# Nanobody changes at the surface of a DUF503 protein

The binder covered a surface formed by two helices and their neighbouring loops, with basic side chains beside a hydrophobic patch. The target was a DUF503 domain-containing protein from Lactobacillales. All structures, and the effect of each change, were predicted computationally rather than measured.

Target sequence: MILLGLEITFTFASDSLKDKRRILQSMMKKVSAKYGVSVAETGDQDVINQAILGMGIVSNSYGFAEKMLNQAVDFCEANYPIEVIQQDWYE

Starting nanobody: QLQLVESGGGLVQAGGSMRLSCAASGFIDNYVMGWHRQAPGKQRELVAKIFLKFTSYDDSVKGRFTISRDNTKNTVYLQMNSLKVEDTAVYYCAATDADDYDDKYYWGQGTQVTVSS

Modelled complex:
């Protein structure tokens, strides 16, 4: 059994926690639905211009799990005005 | 069904400026709006995105292009400054609903931007 996790740290120009929560709700909802991952905000909840999202997937293939998590990150960068500055993998 | 119509393209000399407009057929408040471009023989590439107050840009246009929106007019803009010949492309407005699960993109028909040296 492969249990693979990925935390992404990203920035965005914001002066409002309300707007941050709005973009995070949209991102988490779509990422979970599209890539079959568990997703949550795992840090920086009180930081206005930065967020940490944790994602996890269970699979019988490391290659598939890694691909899905990488595609989830690519989706976020492609579809939202964010900049990923750090990625941390967990096995 | 959201419809998008681009305007403002044309011929401009290198170093010049141009503003593109994208008029939407409905409210755009809940959409991630963007501009993409496609040069002849190349794949369509992302130029800029806007959602709420957040903006992001492709590295090739940072500092030269500015995306903005006016929700009261259901319109998105792309201000292009310091234009280069390599900016020559068809520019497309794009929208995706922030709450919709199916990732449907709405596209305009595009507007030609030609930068001459």
């Amino acid at each position: 059994m492969i249990l693979l996790g990925l935390e992404i740290t990203f920035t965005f120009a914001s002066d409002s926690l309300k707007d941050k929560r709005r973009i995070l709700q949209s991102m988490m909802k779509k990422v979970s639905a599209k890539y079959g991952v568990s997703v949550a905000e795992t840090g920086d909840q009180d930081v206005i211009n930065q967020a940490i999202l944790g994602m996890g997937i269970v699979s019988n293939s490391y290659g598939f799990a890694e691909k899905m998590l990488n595609q989830a990150v690519d989706f976020c960068e492609a579809n939202y005005p964010i900049e990923v500055i750090q990625q941390d993998w967990y096995e | 069904q959201l419809q998008l119509v681009e305007s403002g393209g044309g011929l401009v000399q290198a170093g010049g400026s141009m503003r593109l407009s994208c008029a939407a057929s409905g409210f755009i408040d809940n959409y991630v709006m963007g501009w993409h471009r496609q040069a002849p023989g190349k794949q369509r590439e992302l130029v800029a995105k806007i959602f709420l107050k957040f903006t992001s840009y492709d590295d090739s246009v940072k500092g030269r292009f500015t995306i903005s929106r006016d929700n009261t007019k259901n319109t998105v803009y792309l201000q292009m400054n310091s234009l280069k010949v390599e900016d020559t492309a068809v520019y497309y407005c794009a929208a995706t609903d922030a709450d919709d699960y199916d990732d449907k993109y709405y596209w305009g028909q595009g507007t030609q931007v030609t930068v001459s040296s």

Numbering ran sequentially along each chain, not by an antibody scheme. Every change was made in the binder, and each mutant was built on and compared with the current lead, initially the starting nanobody.

## CDR2 and the loop around target Pro81

The change p.Ser56Tyr replaced a CDR2 serine that rested against target Pro81. The modelled interface deteriorated. No reliable pose emerged, leaving the cause unclear.

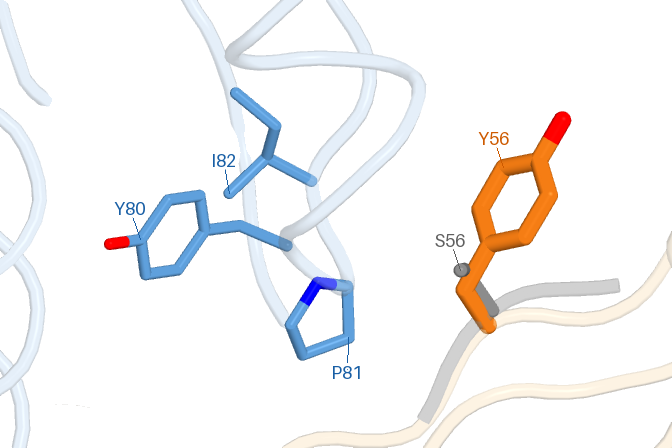
The change p.Ser56Tyr near target Tyr80, Pro81 and Ile82, with the old side chain gray, the new one orange and target residues blue. Here and below, any dashes link polar atoms that lie close in one sampled model; the text goes by what most predictions agree on, which may be fewer bonds.

In p.Phe54Tyr/p.Ser56Leu/p.Ala98Ser, the original Phe54 lay against target Phe12, Ala13, Ser14, Asp19, Lys20, Ile23 and Pro81. Ser56 touched target Pro81, and the Ala98 backbone hydrogen-bonded to target Ser26. Predicted affinity decreased. The mutant could not be placed with confidence, and no single change could be blamed.

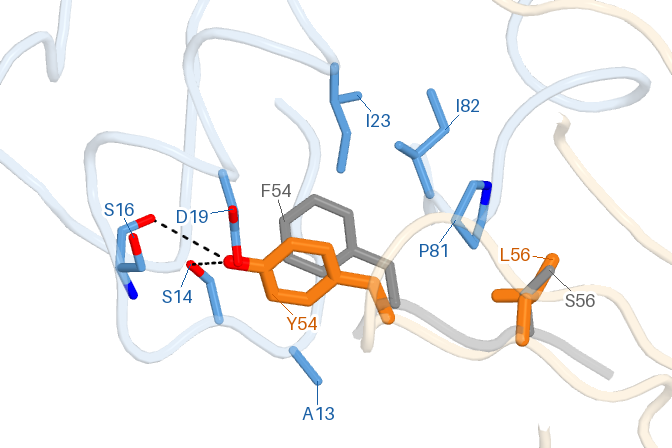
The changes p.Phe54Tyr/p.Ser56Leu near target Ser14, Asp19, Ile23 and Pro81.

The mutant p.Ser56Arg/p.Asp99Asn/p.Tyr101Phe altered the same serine, an aspartate salt-bridged to target Arg22, and a tyrosine lying on target Lys29 and Ala33. The modelled interaction got weaker. Its geometry was uncertain, but a more positive binder may have suited the basic helix less well.

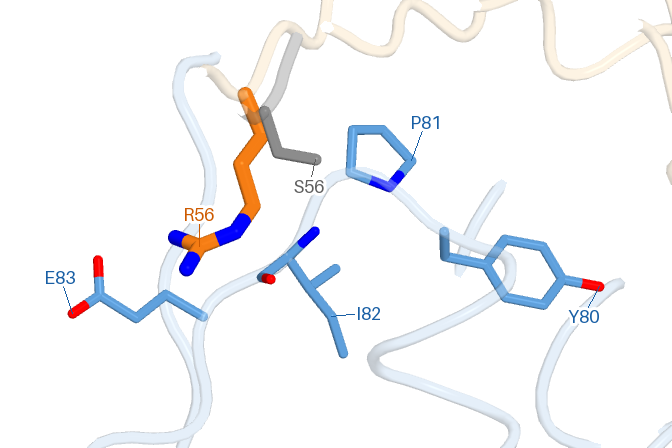
The change p.Ser56Arg beside target Pro81, Ile82 and Glu83.

With p.Ile50Trp, a large ring replaced a side chain that only grazed target Pro81. Predicted affinity fell, and the starting nanobody remained the current lead. No dependable pose was obtained; tryptophan may have disturbed the packing of CDR2 itself.

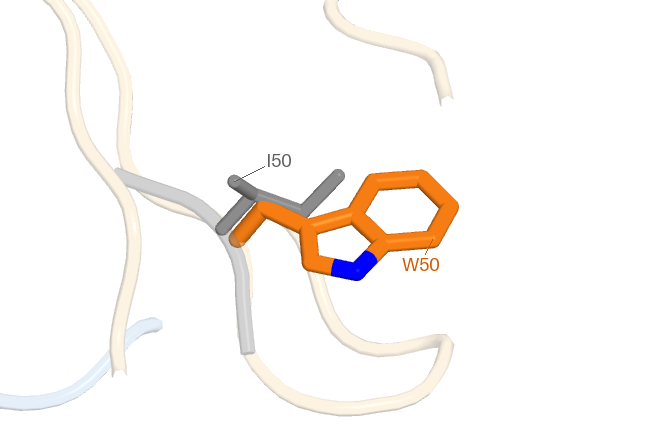
The change p.Ile50Trp, with no target residue near enough to be drawn.

## The target helices

In p.Val32Ile/p.Thr96Leu/p.Tyr101Thr, CDR1 Val32 had contacted target Tyr80, while in CDR3 Thr96 had brushed target Lys30 and Tyr101 had covered target Lys29 and Ala33. The modelled interface improved, and this mutant became the current lead.

Ile32 now reached target Asn79 as well as Tyr80, Leu96 lay against target Lys30 and Asn79, and Thr101 kept the tyrosine's partners. Target Lys30 gained a salt bridge with binder Asp100 and a backbone hydrogen bond with binder Asp102, although binder Lys53 lost its bridge to target Asp15. Larger aliphatic side chains plausibly filled space between the helices, but no change was tested alone.

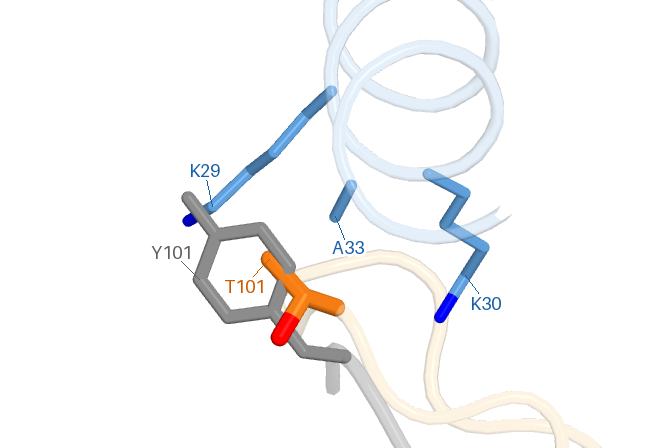
The change p.Tyr101Thr beside target Lys29, Lys30 and Ala33.

The change p.Phe51Trp enlarged a CDR2 ring seated on target Arg22, Ile23 and Pro81. The modelled interaction weakened. Tryptophan kept target Arg22 and Ile23 and reached Ser26 and Tyr80 but left Pro81, suggesting that the wider ring fitted this site less well.

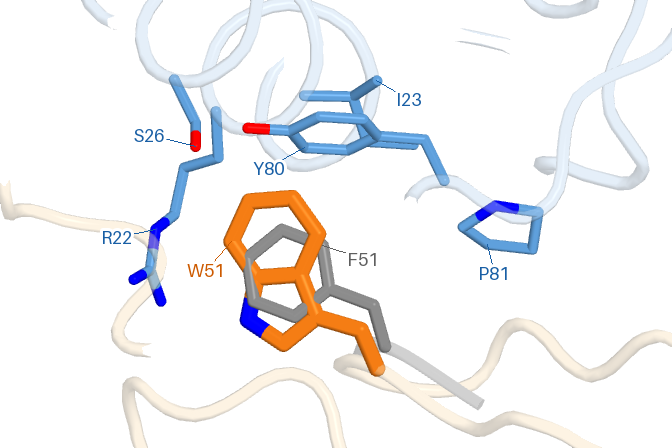
The change p.Phe51Trp among target Arg22, Ile23, Ser26, Tyr80 and Pro81.

The mutant p.Leu96Glu/p.Asp99Met/p.Asp100Tyr replaced the leucine on target Lys30 and Asn79 and the aspartates paired with target Arg22 and Lys30. Predicted affinity decreased sharply. Without a trustworthy pose, the loss of charge pairing and nonpolar packing was only a possible explanation.

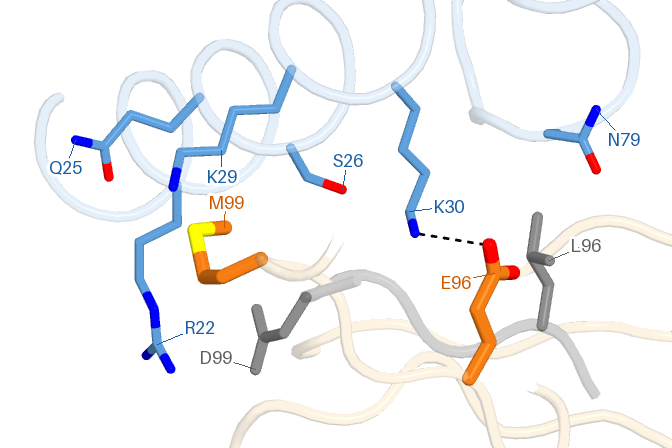
The changes p.Leu96Glu/p.Asp99Met near target Arg22, Lys29, Lys30 and Asn79.

## The patch around target Ile23 and Pro81

The change p.Phe54Val shortened the CDR2 side chain that spanned the target's Phe12–Ser14 loop, Asp19, Lys20, Ile23 and Pro81. The modelled interface improved greatly, and the change was carried forward. Valine touched just target Ser14, Ile23 and Pro81, while target Lys30 switched its salt bridge from binder Asp100 to Asp103. A compact, β-branched side chain probably sat more comfortably here than the ring, despite covering less surface.

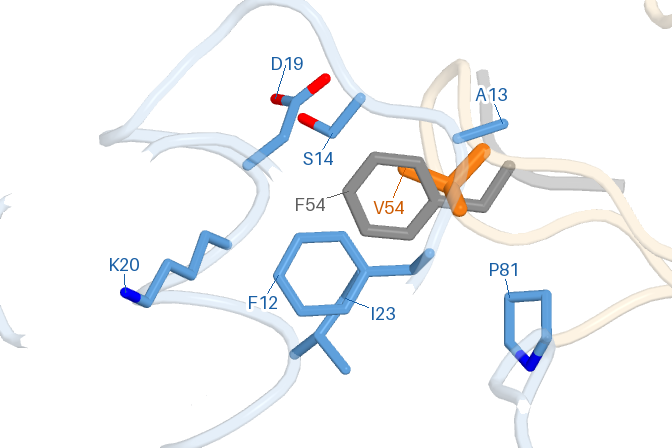
The change p.Phe54Val among target Phe12, Ser14, Asp19, Ile23 and Pro81.

In p.Ser56Thr, the serine on target Pro81 acquired a methyl group. Predicted affinity was essentially unchanged, and serine was retained. Threonine also reached target Ile82, without evident benefit.

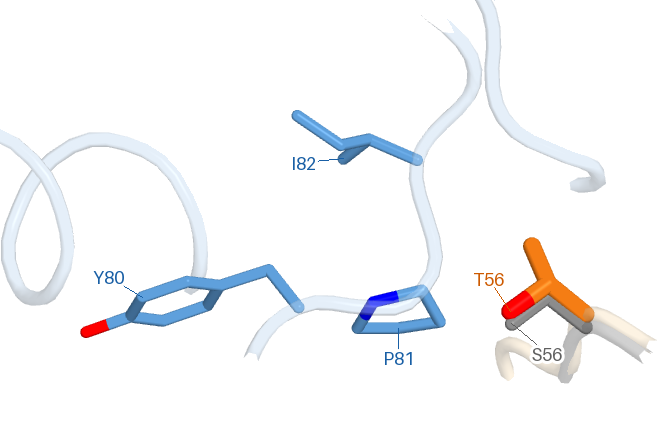
The change p.Ser56Thr beside target Tyr80, Pro81 and Ile82.

The change p.Val54Ile extended the valine that met target Ser14, Ile23 and Pro81. The modelled interaction stayed about as strong, so the current lead kept valine. Isoleucine added contacts with target Phe12, Ala13 and Asp19, suggesting room for another carbon but little reward for it.

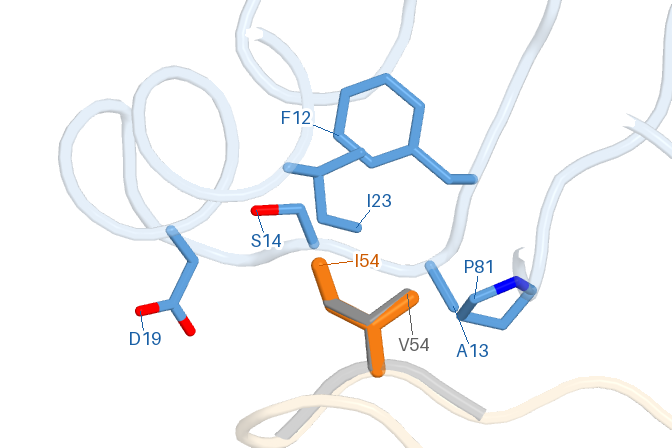
The change p.Val54Ile near target Phe12, Ala13, Asp19 and Ile23.

With p.Val54Leu, the same valine on that patch gave way to an isomer of isoleucine. The modelled interface deteriorated. Leucine touched nearly the same target residues as isoleucine, so the contacts did not explain the difference. Branching next to the backbone, shared by valine and isoleucine, may have mattered more than volume.

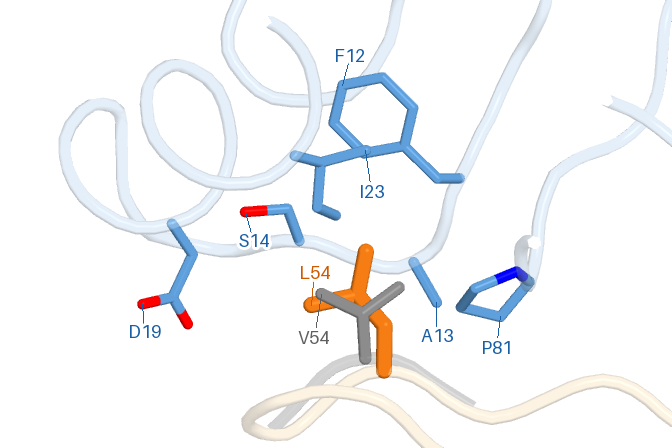
The change p.Val54Leu near target Phe12, Ser14, Ile23 and Pro81.

## The target segment from Glu77 to Ile82

In p.Thr55Ala/p.Ser56Tyr/p.Tyr105Lys, Thr55 had skimmed target Ala13 and Pro81, Ser56 had touched that proline, and Tyr105 had leaned on and hydrogen-bonded to target Asn79. Predicted affinity increased, and all three changes entered the current lead.

Ala55 remained peripheral, Tyr56 covered target Pro81 and Ile82, and Lys105 kept the hydrogen bond. Aromatic rings often stack well on proline, yet p.Ser56Tyr alone had been unfavourable in the starting nanobody. Either its effect depended on neighbours such as binder Val54 and Ala55, or the accompanying changes outweighed its cost.

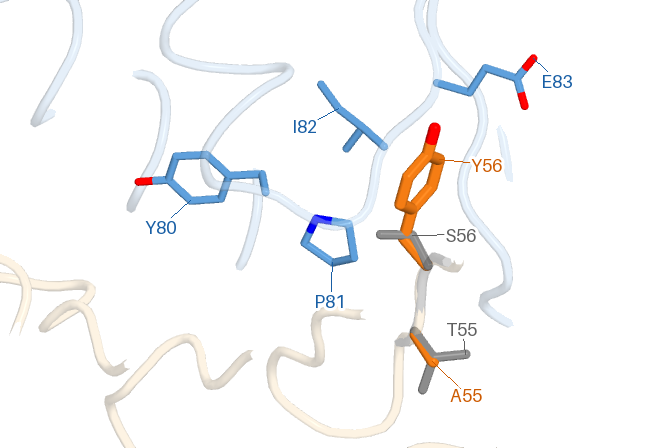
The changes p.Thr55Ala/p.Ser56Tyr beside target Pro81, Ile82 and Glu83.

The mutant p.Lys49Trp/p.Leu96Gln/p.Asp97Trp replaced a lysine hydrogen-bonded to the target backbone at Glu77, Ala78 and Tyr80, the leucine on target Lys30 and Asn79, and an aspartate whose backbone bonded to target Lys30. The modelled interaction got much weaker.

Of the lysine's hydrogen bonds, Trp49 kept only that to target Ala78. Gln96 bonded to target Asn79 but left Lys30, whereas Trp97 preserved its backbone bond. A lysine amine suits the exposed carbonyls at a helix end, so its removal probably contributed.

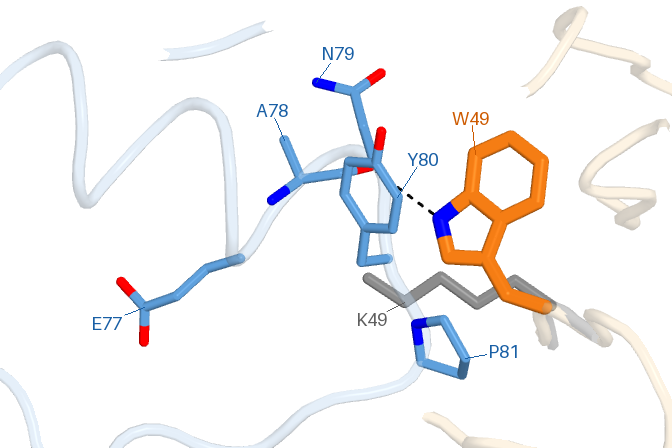
The change p.Lys49Trp against target Glu77, Ala78, Asn79, Tyr80 and Pro81.

The change p.Phe51Tyr added a hydroxyl to the ring contacting target Arg22, Ile23 and Pro81. Predicted affinity held roughly steady, and phenylalanine stayed. Tyrosine retained target Ile23 and Pro81 but not Arg22. Binder Asp99 lost its salt bridge to that arginine while binder Asp100 gained one to target Lys30, perhaps in compensation.

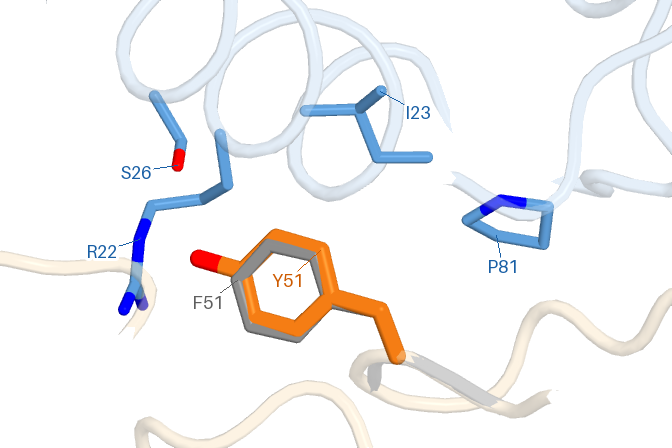
The change p.Phe51Tyr among target Arg22, Ile23, Ser26 and Pro81.

## CDR2 and CDR3 along the basic helix

In p.Val54Phe/p.Tyr56Asn/p.Asp100Pro, Val54 had occupied the patch between target Phe12–Ser14, Ile23 and Pro81, Tyr56 had covered target Pro81 and Ile82, and the Asp100 backbone had bonded to target Lys30. The modelled interface deteriorated markedly.

Phe54 additionally reached target Asp19, Asn56 lost target Ile82, and Pro100 met target Lys29 instead of making the hydrogen bond. Binder Asp99 lost its bridge to target Arg22, and new bridges to target Asp15 and Glu83 did not rescue the mutant. The result agreed with the earlier preference for valine, although the causes could not be separated.

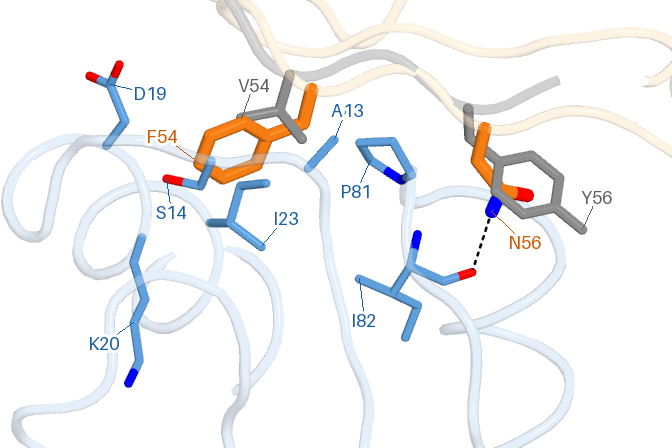
The changes p.Val54Phe/p.Tyr56Asn near target Asp19, Ile23, Pro81 and Ile82.

The mutant p.Ala98Arg/p.Thr101Tyr/p.Asp103Tyr altered the alanine bonded to target Ser26, the threonine on target Lys29 and Ala33, and an aspartate that touched target Phe75 and paired with target Lys34. Predicted affinity dropped steeply. No convincing pose was found, but adding arginine and removing an acid plausibly worked against this lysine-rich surface.

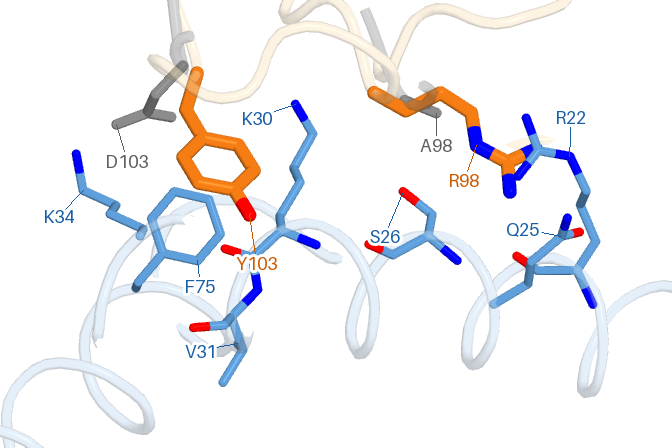
The changes p.Ala98Arg/p.Asp103Tyr, laid onto the earlier design's pose, near target Arg22, Ser26, Lys34 and Phe75.

In p.Leu96Lys/p.Asp97Tyr/p.Asp100Glu, the leucine had rested on target Lys30 and Asn79, and both aspartates had made backbone hydrogen bonds to that lysine. The modelled interaction became far weaker.

Lys96 bonded to target Asn79 but left Lys30, which Glu100 scarcely reached; Tyr97 kept its backbone bond. Binder Asp103 lost contact with target Phe75, and binder Lys105 lost its bond to target Asn79. Placing a positive charge beside target Lys30 may have helped unsettle CDR3.

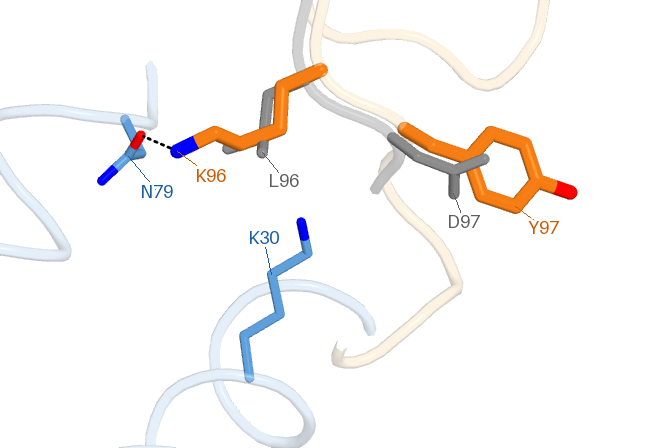
The changes p.Leu96Lys/p.Asp97Tyr beside target Lys30 and Asn79.

## The whole interface

The best design carried p.Val32Ile/p.Phe54Val/p.Thr55Ala/p.Ser56Tyr/p.Thr96Leu/p.Tyr101Thr/p.Tyr105Lys. Its interface was confidently modelled, and its predicted affinity was far above that of the starting nanobody.

Final sequence: QLQLVESGGGLVQAGGSMRLSCAASGFIDNYIMGWHRQAPGKQRELVAKIFLKVAYYDDSVKGRFTISRDNTKNTVYLQMNSLKVEDTAVYYCAALDADDTDDKKYWGQGTQVTVSS

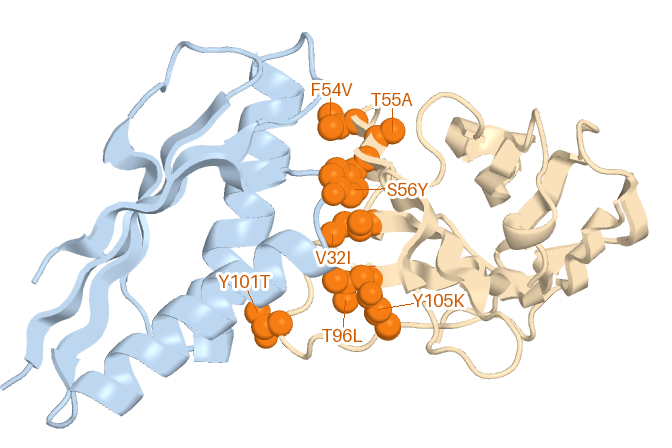
The final complex, with the target pale blue, the binder pale orange and side chains that differ from the start as orange spheres.

At the hydrophobic patch around target Ile23 and Pro81, the predictions favoured valine or isoleucine at binder position 54 and phenylalanine or tyrosine at 51. Single changes argued against leucine or phenylalanine at 54 and tryptophan at 50 or 51. Tyrosine at 56 was favoured only in combination.

Less directly, combined changes supported aliphatic Ile32 and Leu96 against target Tyr80, Asn79 and Lys30, and binder Lys49 against the target backbone near Glu77. They also favoured an acidic CDR3, with Asp99 facing target Arg22, Asp103 facing target Lys34, and backbone hydrogen bonds to target Ser26 and Lys30. Mutants that traded these acids for neutral or bulky residues, or made position 96 polar or charged, consistently had lower predicted affinity.